# Side-chain swaps in a nanobody against bacterial NrdH-redoxin

This site on NrdH-redoxin, a small bacterial redox protein, posed a mixed chemical problem. It placed carboxylates, which are costly to take out of water without a polar partner, beside tryptophans and valines, which offer nonpolar surface. A binder had to accommodate both within one small patch.

Target sequence: MLNLYCATWCPDCKATVAYLNDKKISYNYIDIEKQPEDIVQKVVEVNGGDDWSVPTFENNGKWIGGQNFSKNKIPEYLKEIGI

Starting nanobody, 126 residues: QVQLVESGGGPVEAGGSLRLSCAASGRTRRIRLTAWFRQAPGKEREFLSVLHKDFGSISIADSVKGRFTMSRDPAKITVYLQMNGLKPEDTAVYYCAAAWTGEIYDEYRPEYFDDWGQGTQVTVSS

Predicted starting complex, target first:
């Protein structure tokens, strides 16, 4: 199942949620600002180790970070992680 | 578990200027908002300005707009408050505060901030 790491104020996250809802794709919404440090550190590492970036996508241990996000590539991101 | 330390306060004559600094340490990646507040004797904490880390935007309270400016060291998480044209009514303890959320508010209340410095005294003489 898709785990989507996001922040509520982030425009790219809002666009991603709109896409997933329109396509009726099931996902878990995970607010990165409300997570324990081990989860935050994992998302930081996926995004190059300096800071977290959102949206970050995860499915079955496959990750795509939020750096260089383009809303037009959401279908490609989902395919790469097996959605 | 963010530590904030303000500096740069002190006595100043009316019309004078001061520059306050706020140095952050600890889990600074948590910080999405950094704000300046002040508290005059017998009053509640008053919002002055806020920097949004992710957008790089600054909002300044109307009461000090034109006299106070907020800035940031681009290479660091240190923020500054430049205070010009100081008046006796600016006498207060000045606080740096950090929030772990990047939420945007019409009014920034003290309750929205997770970590606070100890404050630095600014005293403006007549």
């Amino acid at each position: 199942m898709l785990n989507l790491y996001c922040a509520t104020w982030c425009p790219d996250c809002k666009a991603t949620v709109a896409y997933l809802n329109d396509k009726k794709i099931s996902y878990n919404y995970i607010d990165i600002e409300k997570q324990p440090e081990d989860i935050v550190q994992k998302v930081v590492e996926v995004n190059g180790g300096d800071d977290w970036s959102v949206p970050t996508f995860e499915n079955n241990g496959k990750w795509i970070g939020g750096q260089n996000f383009s809303k037009n590539k959401i279908p490609e991101y989902l395919k790469e992680i097996g959605i | 578990q963010v530590q904030l330390v303000e500096s740069g306060g002190g006595p100043v004559e009316a019309g004078g200027s001061l520059r306050l600094s706020c140095a952050a340490s600890g889990r600074t990646r948590r910080i999405r908002l950094t704000a300046w507040f002040r508290q005059a004797p017998g009053k509640e904490r008053e919002f002055l300005s806020v920097l949004h880390k992710d957008f790089g935007s600054i909002s300044i309270a109307d009461s000090v707009k034109g006299r106070f400016t907020m800035s940031r060291d681009p290479a660091k998480i240190t923020v500054y408050l430049q205070m010009n044209g100081l008046k006796p009514e600016d006498t207060a303890v000045y606080y740096c505060a950090a929030a772990w959320t990047g939420e945007i508010y019409d009014e920034y209340r003290p309750e929205y901030f997770d970590d606070w410095g100890q404050g630095t005294q600014v005293t403006v003489s007549s």

All structures and effects on binding described here came from computation, not measurement. Residues are numbered sequentially along each chain, without an antibody numbering scheme.

In the starting model, the nanobody's CDR1 loop supplied several arginines. Arg27 and Arg30 formed salt bridges with the target's helical Glu37, and Arg29 lay against target Val44. Arg32 paired with target Asp51 and rested on target Trp52.

In CDR2, Lys53 also paired with target Asp51, while His52, Asp54 and Phe55 gathered around the target's loop residue Trp9. In CDR3, Thr101 and the backbone of Gly102 hydrogen-bonded to target Glu33, and Glu103 to target Thr8.

Every swap was in the nanobody, and each variant was made from and compared with the baseline, the best design up to that point. Swaps came in pairs, so an outcome belonged to the pair.

## Aspartate 54 to phenylalanine, tryptophan 100 to glutamate

When these swaps entered the baseline, predicted binding was greatly weakened. Asp54 had leaned on target Trp9, and Trp100 in CDR3 had only grazed target Glu33. The variant could not be placed reliably on the target. Extra bulk at 54 or a new acid near the target's glutamate might have been responsible.

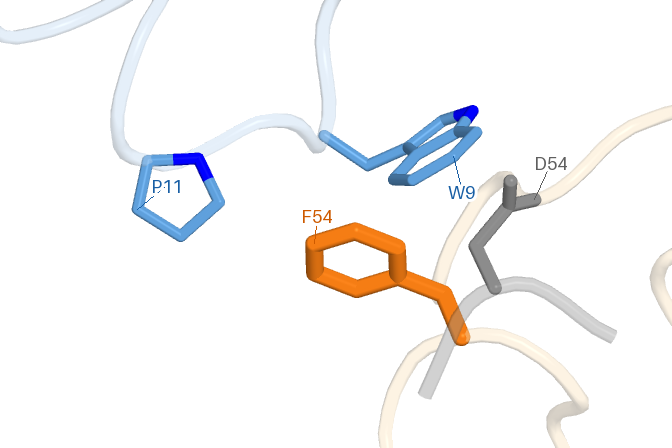
Aspartate 54 to phenylalanine near target Trp9 and Pro11, with the old side chain gray, the new one orange and target residues blue. Throughout, dashed lines are the polar contacts of just the one model drawn; the text goes by what most predictions agree on, which may be fewer bonds.

## Arginine 30 to histidine, glycine 102 to histidine

For this double histidine variant, predicted affinity fell steeply, and no dependable binding mode emerged. Histidine is shorter than arginine and mostly neutral, a poor substitute in the salt bridge to target Glu37. Position 102 also acquired a ring where its backbone had met target Glu33.

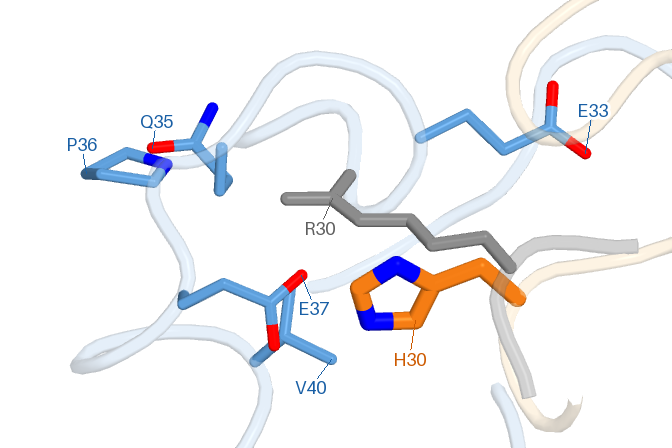
Arginine 30 to histidine, overlaid on the baseline pose, near target Glu33, Gln35 and Glu37.

## Arginine 32 to tyrosine, glycine 102 to arginine

Tyr32 with Arg102 versus the baseline: much weaker in the prediction, with the complex left uncertain. Tyrosine might have covered target Trp52 as Arg32 had, but offered no charge to target Asp51. Arginine at 102 looked complementary to target Glu33, yet may have crowded the backbone contact.

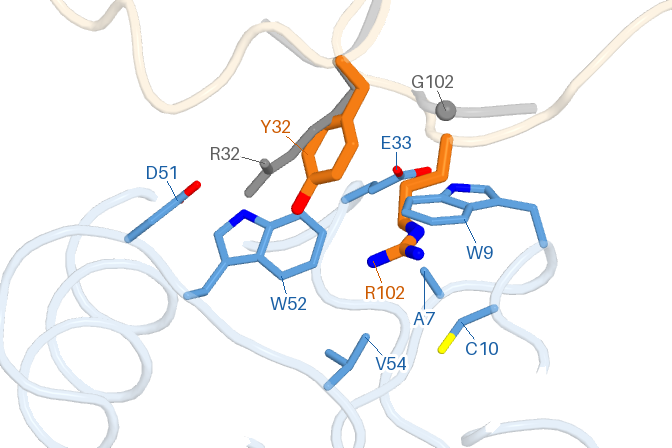
Arginine 32 to tyrosine and glycine 102 to arginine, overlaid on the baseline pose, near target Trp9, Glu33, Asp51 and Trp52.

## Arginine 29 to serine, arginine 32 to alanine

With both CDR1 residues shortened, modelled binding was severely weakened and no credible pose remained. The small replacements probably could not reach target Val44, Asp51 or Trp52 as the arginines had. The loop also lost positive charge facing an acidic surface.

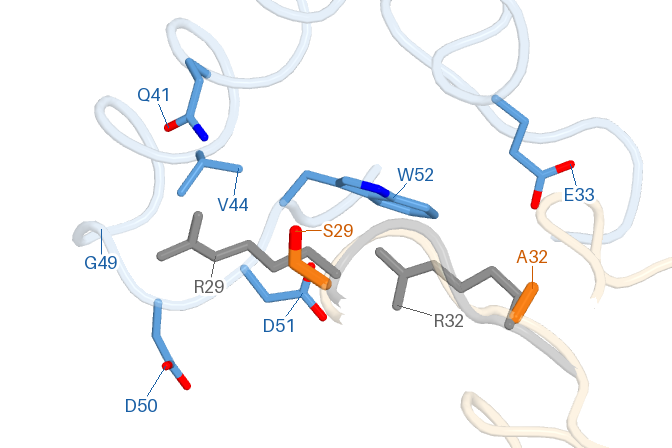
Arginine 29 to serine and arginine 32 to alanine, overlaid on the baseline pose, near target Val44, Asp51 and Trp52.

## Arginine 27 to serine, aspartate 54 to asparagine

For the Ser27/Asn54 variant, predicted affinity fell. Arg27 had both packed against and charge-paired with target Glu37, whereas serine made no lasting contact. Asn54 still touched target Trp9, so the missing arginine was the likelier explanation.

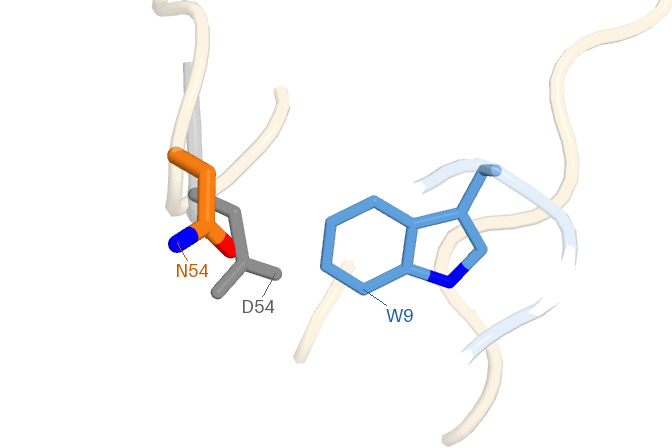
Aspartate 54 to asparagine beside target Trp9.

## Arginine 32 to methionine, threonine 101 to isoleucine

Met32 with Ile101 versus the baseline: far weaker by computation, with no trustworthy placement. Both swaps kept a similar shape while removing polar chemistry. Methionine could not form the salt bridge to target Asp51, and isoleucine lacked the hydroxyl that Thr101 had offered target Glu33.

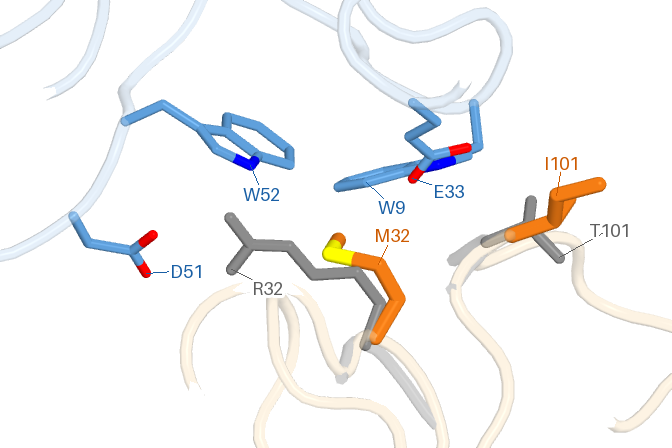
Arginine 32 to methionine and threonine 101 to isoleucine, overlaid on the baseline pose, near target Glu33, Asp51 and Trp52.

## Tryptophan 100 to glutamate, aspartate 106 to glutamate

When these CDR3 swaps were introduced, predicted binding was greatly weakened and the pose became unreliable. Trp100 had merely brushed target Glu33 and Asp106 had no stable contact, so direct interactions explained little. The tryptophan may have supported the loop's shape.

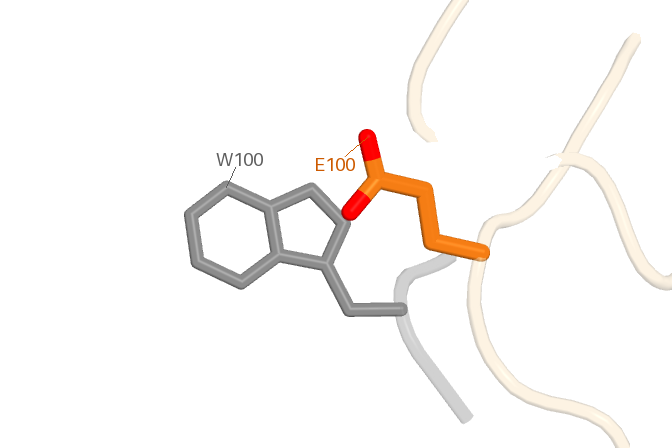
Tryptophan 100 to glutamate, with no target residue close enough to draw.

## Arginine 29 to leucine, glycine 102 to serine

For the Leu29/Ser102 variant, computed affinity dropped sharply, leaving no convincing complex. Leucine was a plausible partner for target Val44, which Arg29 had touched, but lacked arginine's reach and polar tip. Even serine may have disturbed the backbone bond from 102 to target Glu33, since glycine permits conformations that other residues resist.

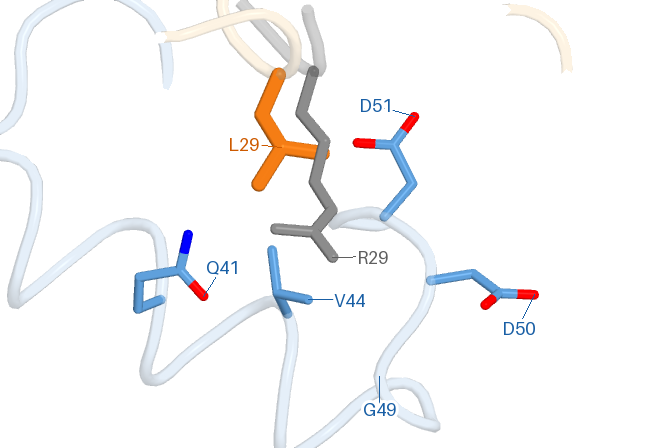
Arginine 29 to leucine near target Gln41, Val44 and Asp51.

## Arginine 27 to histidine, lysine 53 to tyrosine

His27 with Tyr53 versus the baseline: predicted to be much weaker, with no settled pose. Arg27 had paired with target Glu37 and Lys53 with target Asp51. Largely neutral rings probably could not replace these flexible cations.

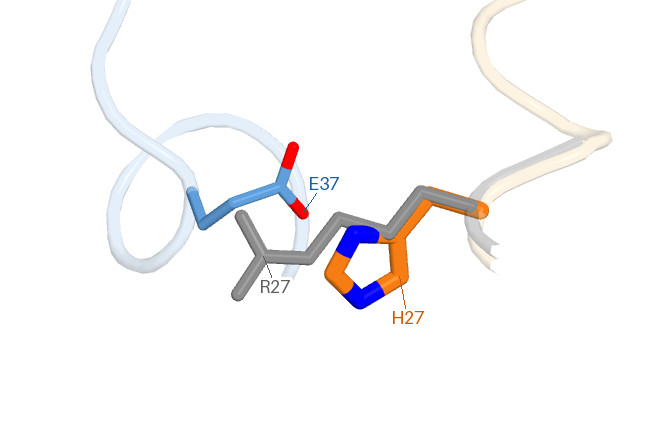
Arginine 27 to histidine, overlaid on the baseline pose, beside target Glu37.

## Phenylalanine 55 to tryptophan, glycine 102 to leucine

With these larger residues in place, modelled binding was heavily weakened and the docking was uncertain. Phe55 had fitted against target Trp9 and Pro11, where an indole might have been too large. However, leucine again replaced the glycine that bonded to target Glu33, so tryptophan's own effect stayed unknown.

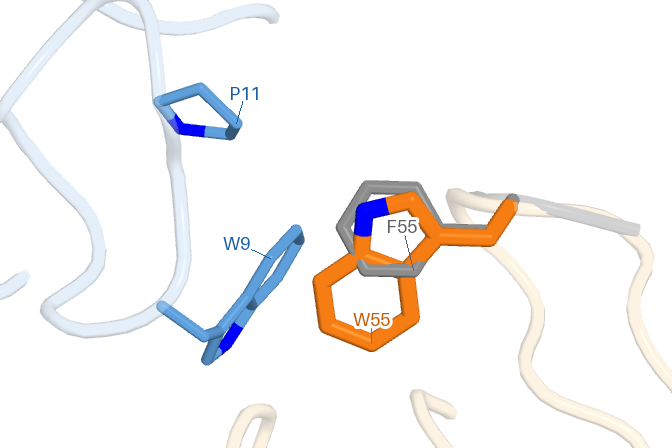
Phenylalanine 55 to tryptophan, overlaid on the baseline pose, near target Trp9 and Pro11.

## Arginine 30 to methionine, arginine 32 to asparagine

For the Met30/Asn32 variant, predicted affinity fell a long way, and no reliable arrangement was found. The arginines had bridged to target Glu37 and Asp51. Methionine kept some length and asparagine some polarity, but neither kept the charge.

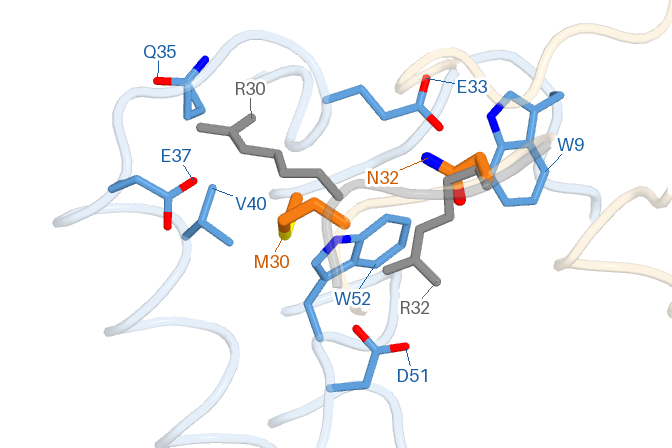
Arginine 30 to methionine and arginine 32 to asparagine, overlaid on the baseline pose, near target Glu37, Asp51 and Trp52.

## Histidine 52 to methionine, lysine 53 to asparagine

Met52 with Asn53 versus the baseline: far weaker in the model, without a dependable pose. This CDR2 pair removed a ring that had rested on target Trp9 and the cation that had paired with target Asp51. Either loss could have mattered.

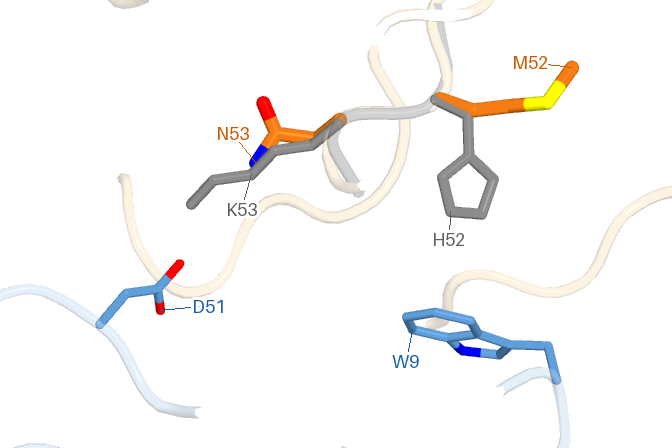
Histidine 52 to methionine and lysine 53 to asparagine, overlaid on the baseline pose, near target Trp9 and Asp51.

## Isoleucine 58 to threonine, glutamate 107 to lysine

When these swaps were introduced, predicted binding was improved, and both were carried into a new baseline. Neither position 58 in CDR2 nor 107 in CDR3 held a steady target contact before or after, so contacts did not explain the gain. Trading an acid for a base may have suited the acidic site from a distance.

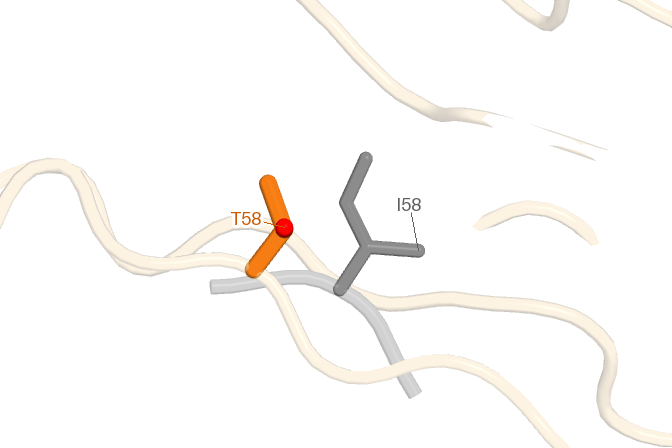
Isoleucine 58 to threonine, with no target residue close enough to draw.

## Arginine 29 to tyrosine, aspartate 54 to serine

For the Tyr29/Ser54 variant, predicted affinity rose greatly, and it became the baseline. In the preceding baseline, Arg29 had formed a salt bridge with target Glu37 and touched target Val44 and Asp51. Tyr29 instead packed along the target helix against Glu37, Val40, Gln41 and Val44. It hydrogen-bonded to target Glu37 and Gln41 and made a backbone hydrogen bond with target Trp52.

A broad ring tipped with a hydroxyl seemed well matched to this partly greasy, partly polar surface. Nearby, Arg27 regained its packing on target Glu37, while Arg30 recovered its salt bridge there and bonded to the backbone of target Gln35. Ser54 kept the contact with target Trp9 while shedding a negative charge. The contacts pointed toward tyrosine, but neither swap was tested alone.

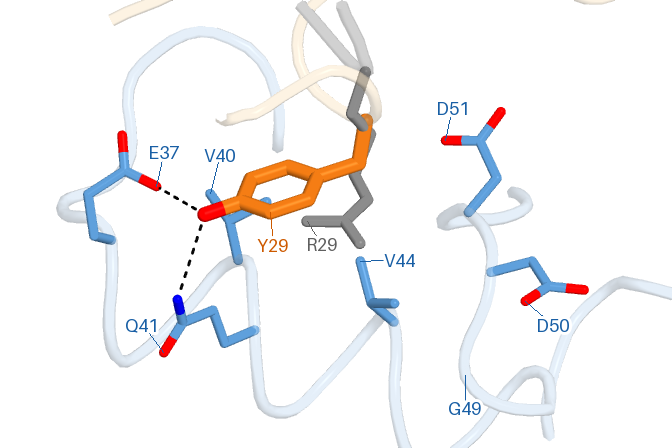
Arginine 29 to tyrosine near target Glu37, Val40, Gln41 and Val44.

## Aspartate 106 to glutamate, arginine 109 to proline

Glu106 with Pro109 versus the new baseline: much weaker in the prediction. Neither CDR3 position engaged the target steadily in either design. Even so, Thr101 went from hydrogen-bonding target Glu33 to merely touching it, Tyr29 lost its backbone bond with target Trp52, and Arg32 left target Trp9, which it had touched in the baseline. A reshaped CDR3, perhaps constrained by proline, could have shifted the whole interface.

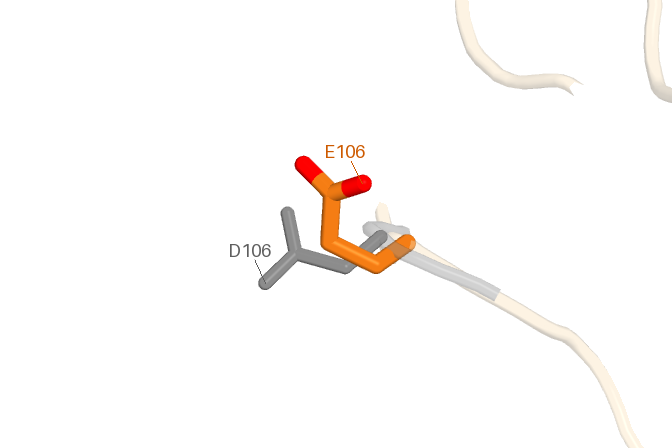
Aspartate 106 to glutamate, with no target residue close enough to draw.

## Arginine 30 to leucine, glutamate 103 to methionine

With these nonpolar replacements, computed binding was greatly weakened. Leu30 kept neither the salt bridge to target Glu37 nor the bond to the backbone of target Gln35. Glu103 had hydrogen-bonded to target Thr8 and packed on target Trp9, but methionine only skimmed them. Arg27 and Tyr29 also lost some of their hold on the target helix, suggesting that these contacts supported one another.

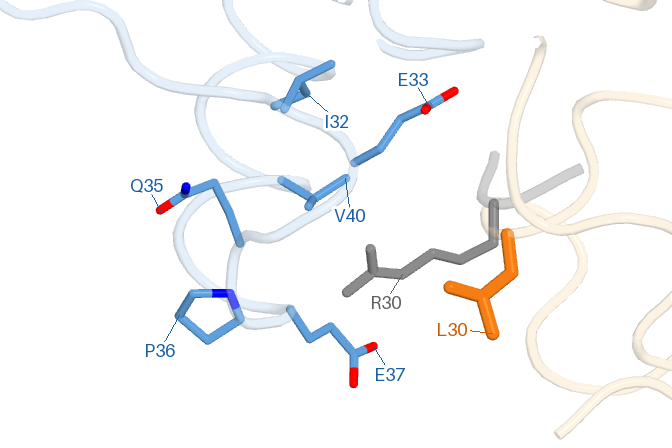
Arginine 30 to leucine near target Glu33, Gln35 and Glu37.

## Tyrosine 29 to lysine, glycine 102 to phenylalanine

For the Lys29/Phe102 variant, predicted affinity fell steeply and no credible pose survived. Lysine restored a charge but lacked the flat face that tyrosine had laid on target Val40 and Val44. Phenylalanine added bulk at the backbone contact with target Glu33.

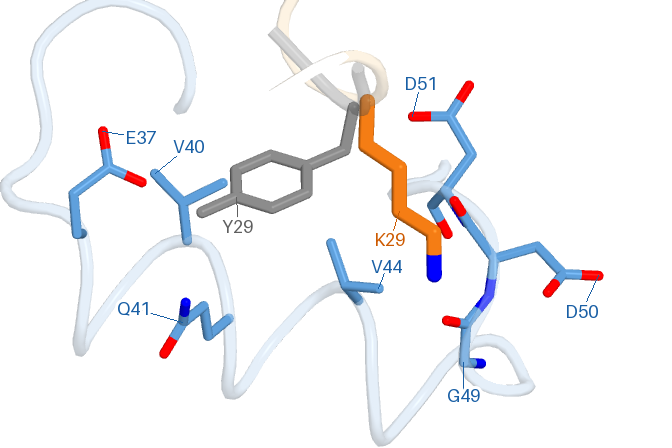
Tyrosine 29 to lysine, overlaid on the baseline pose, near target Glu37, Val40, Gln41 and Val44.

## Arginine 30 to phenylalanine, serine 54 to threonine

Phe30 with Thr54 versus the baseline: predicted to be far weaker. Phe30 still lay against target Glu37, but without the salt bridge or the bond to the backbone of target Gln35. Thr54 touched target Trp9 as serine had. The likelier cost was at 30, where packing apparently could not replace polar bonds.

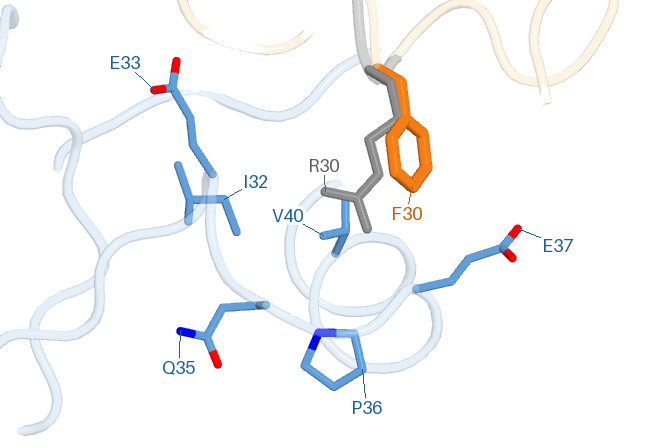
Arginine 30 to phenylalanine near target Gln35, Pro36 and Glu37.

## Tyrosine 29 to aspartate, glycine 102 to serine

When these swaps entered the baseline, modelled binding was severely weakened and the placement became uncertain. Aspartate removed the ring from the target helix and put a negative charge near target Glu37. Serine again replaced the glycine that had bonded to target Glu33, so either swap could have been responsible.

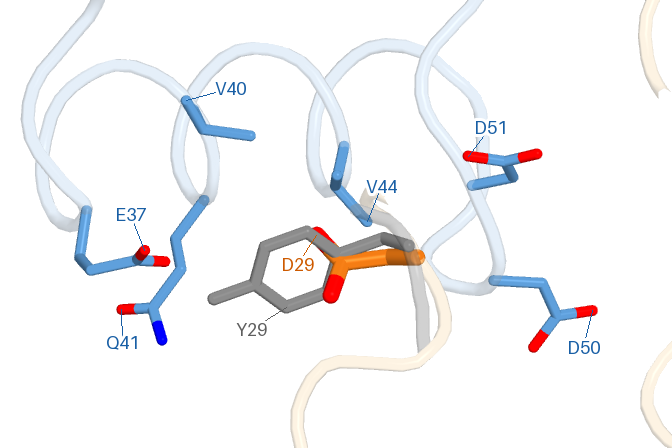
Tyrosine 29 to aspartate, overlaid on the baseline pose, near target Glu37, Val44 and Asp51.

## The resulting design and what this target wants

The best design carried arginine 29 to tyrosine, aspartate 54 to serine, isoleucine 58 to threonine and glutamate 107 to lysine. It was predicted to bind far better than the start, with a confidently modelled interface.

Final sequence: QVQLVESGGGPVEAGGSLRLSCAASGRTYRIRLTAWFRQAPGKEREFLSVLHKSFGSTSIADSVKGRFTMSRDPAKITVYLQMNGLKPEDTAVYYCAAAWTGEIYDKYRPEYFDDWGQGTQVTVSS

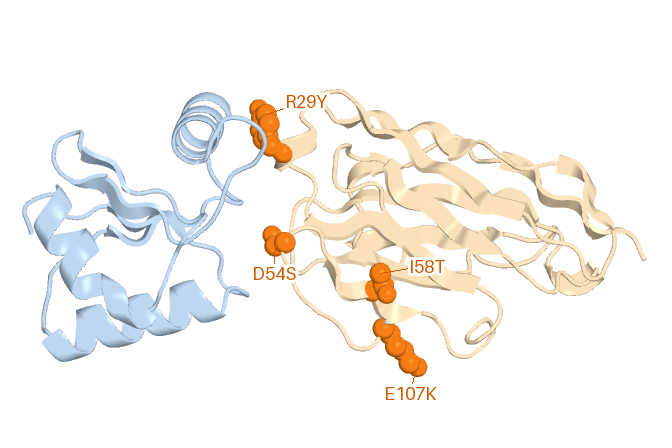
The whole final complex, with the target pale blue, the nanobody pale orange and the side chains that differ from the start as orange spheres.

The predictions favored long cations facing the target's acids: Arg27 and Arg30 for target Glu37, and Arg32 and Lys53 for target Asp51. At position 29 they favored tyrosine, which could both cover the target's helical valines and make hydrogen bonds. Around target Trp9, the preferred design kept the rings of His52 and Phe55 with a small, neutral Ser54. In CDR3 it kept Thr101 and Gly102 for target Glu33, and Glu103 for target Thr8. Thr58 and Lys107 were favored together without any direct contact.

Because every swap had a partner, the warnings were strongest where a pattern recurred. Every variant that replaced Arg30, Arg32 or Gly102 had much weaker predicted binding. The predictions therefore argued against neutralizing the salt-bridging residues, adding a side chain at 102, or assuming that CDR3 positions with little target contact, such as 100, 106 and 109, were free to change.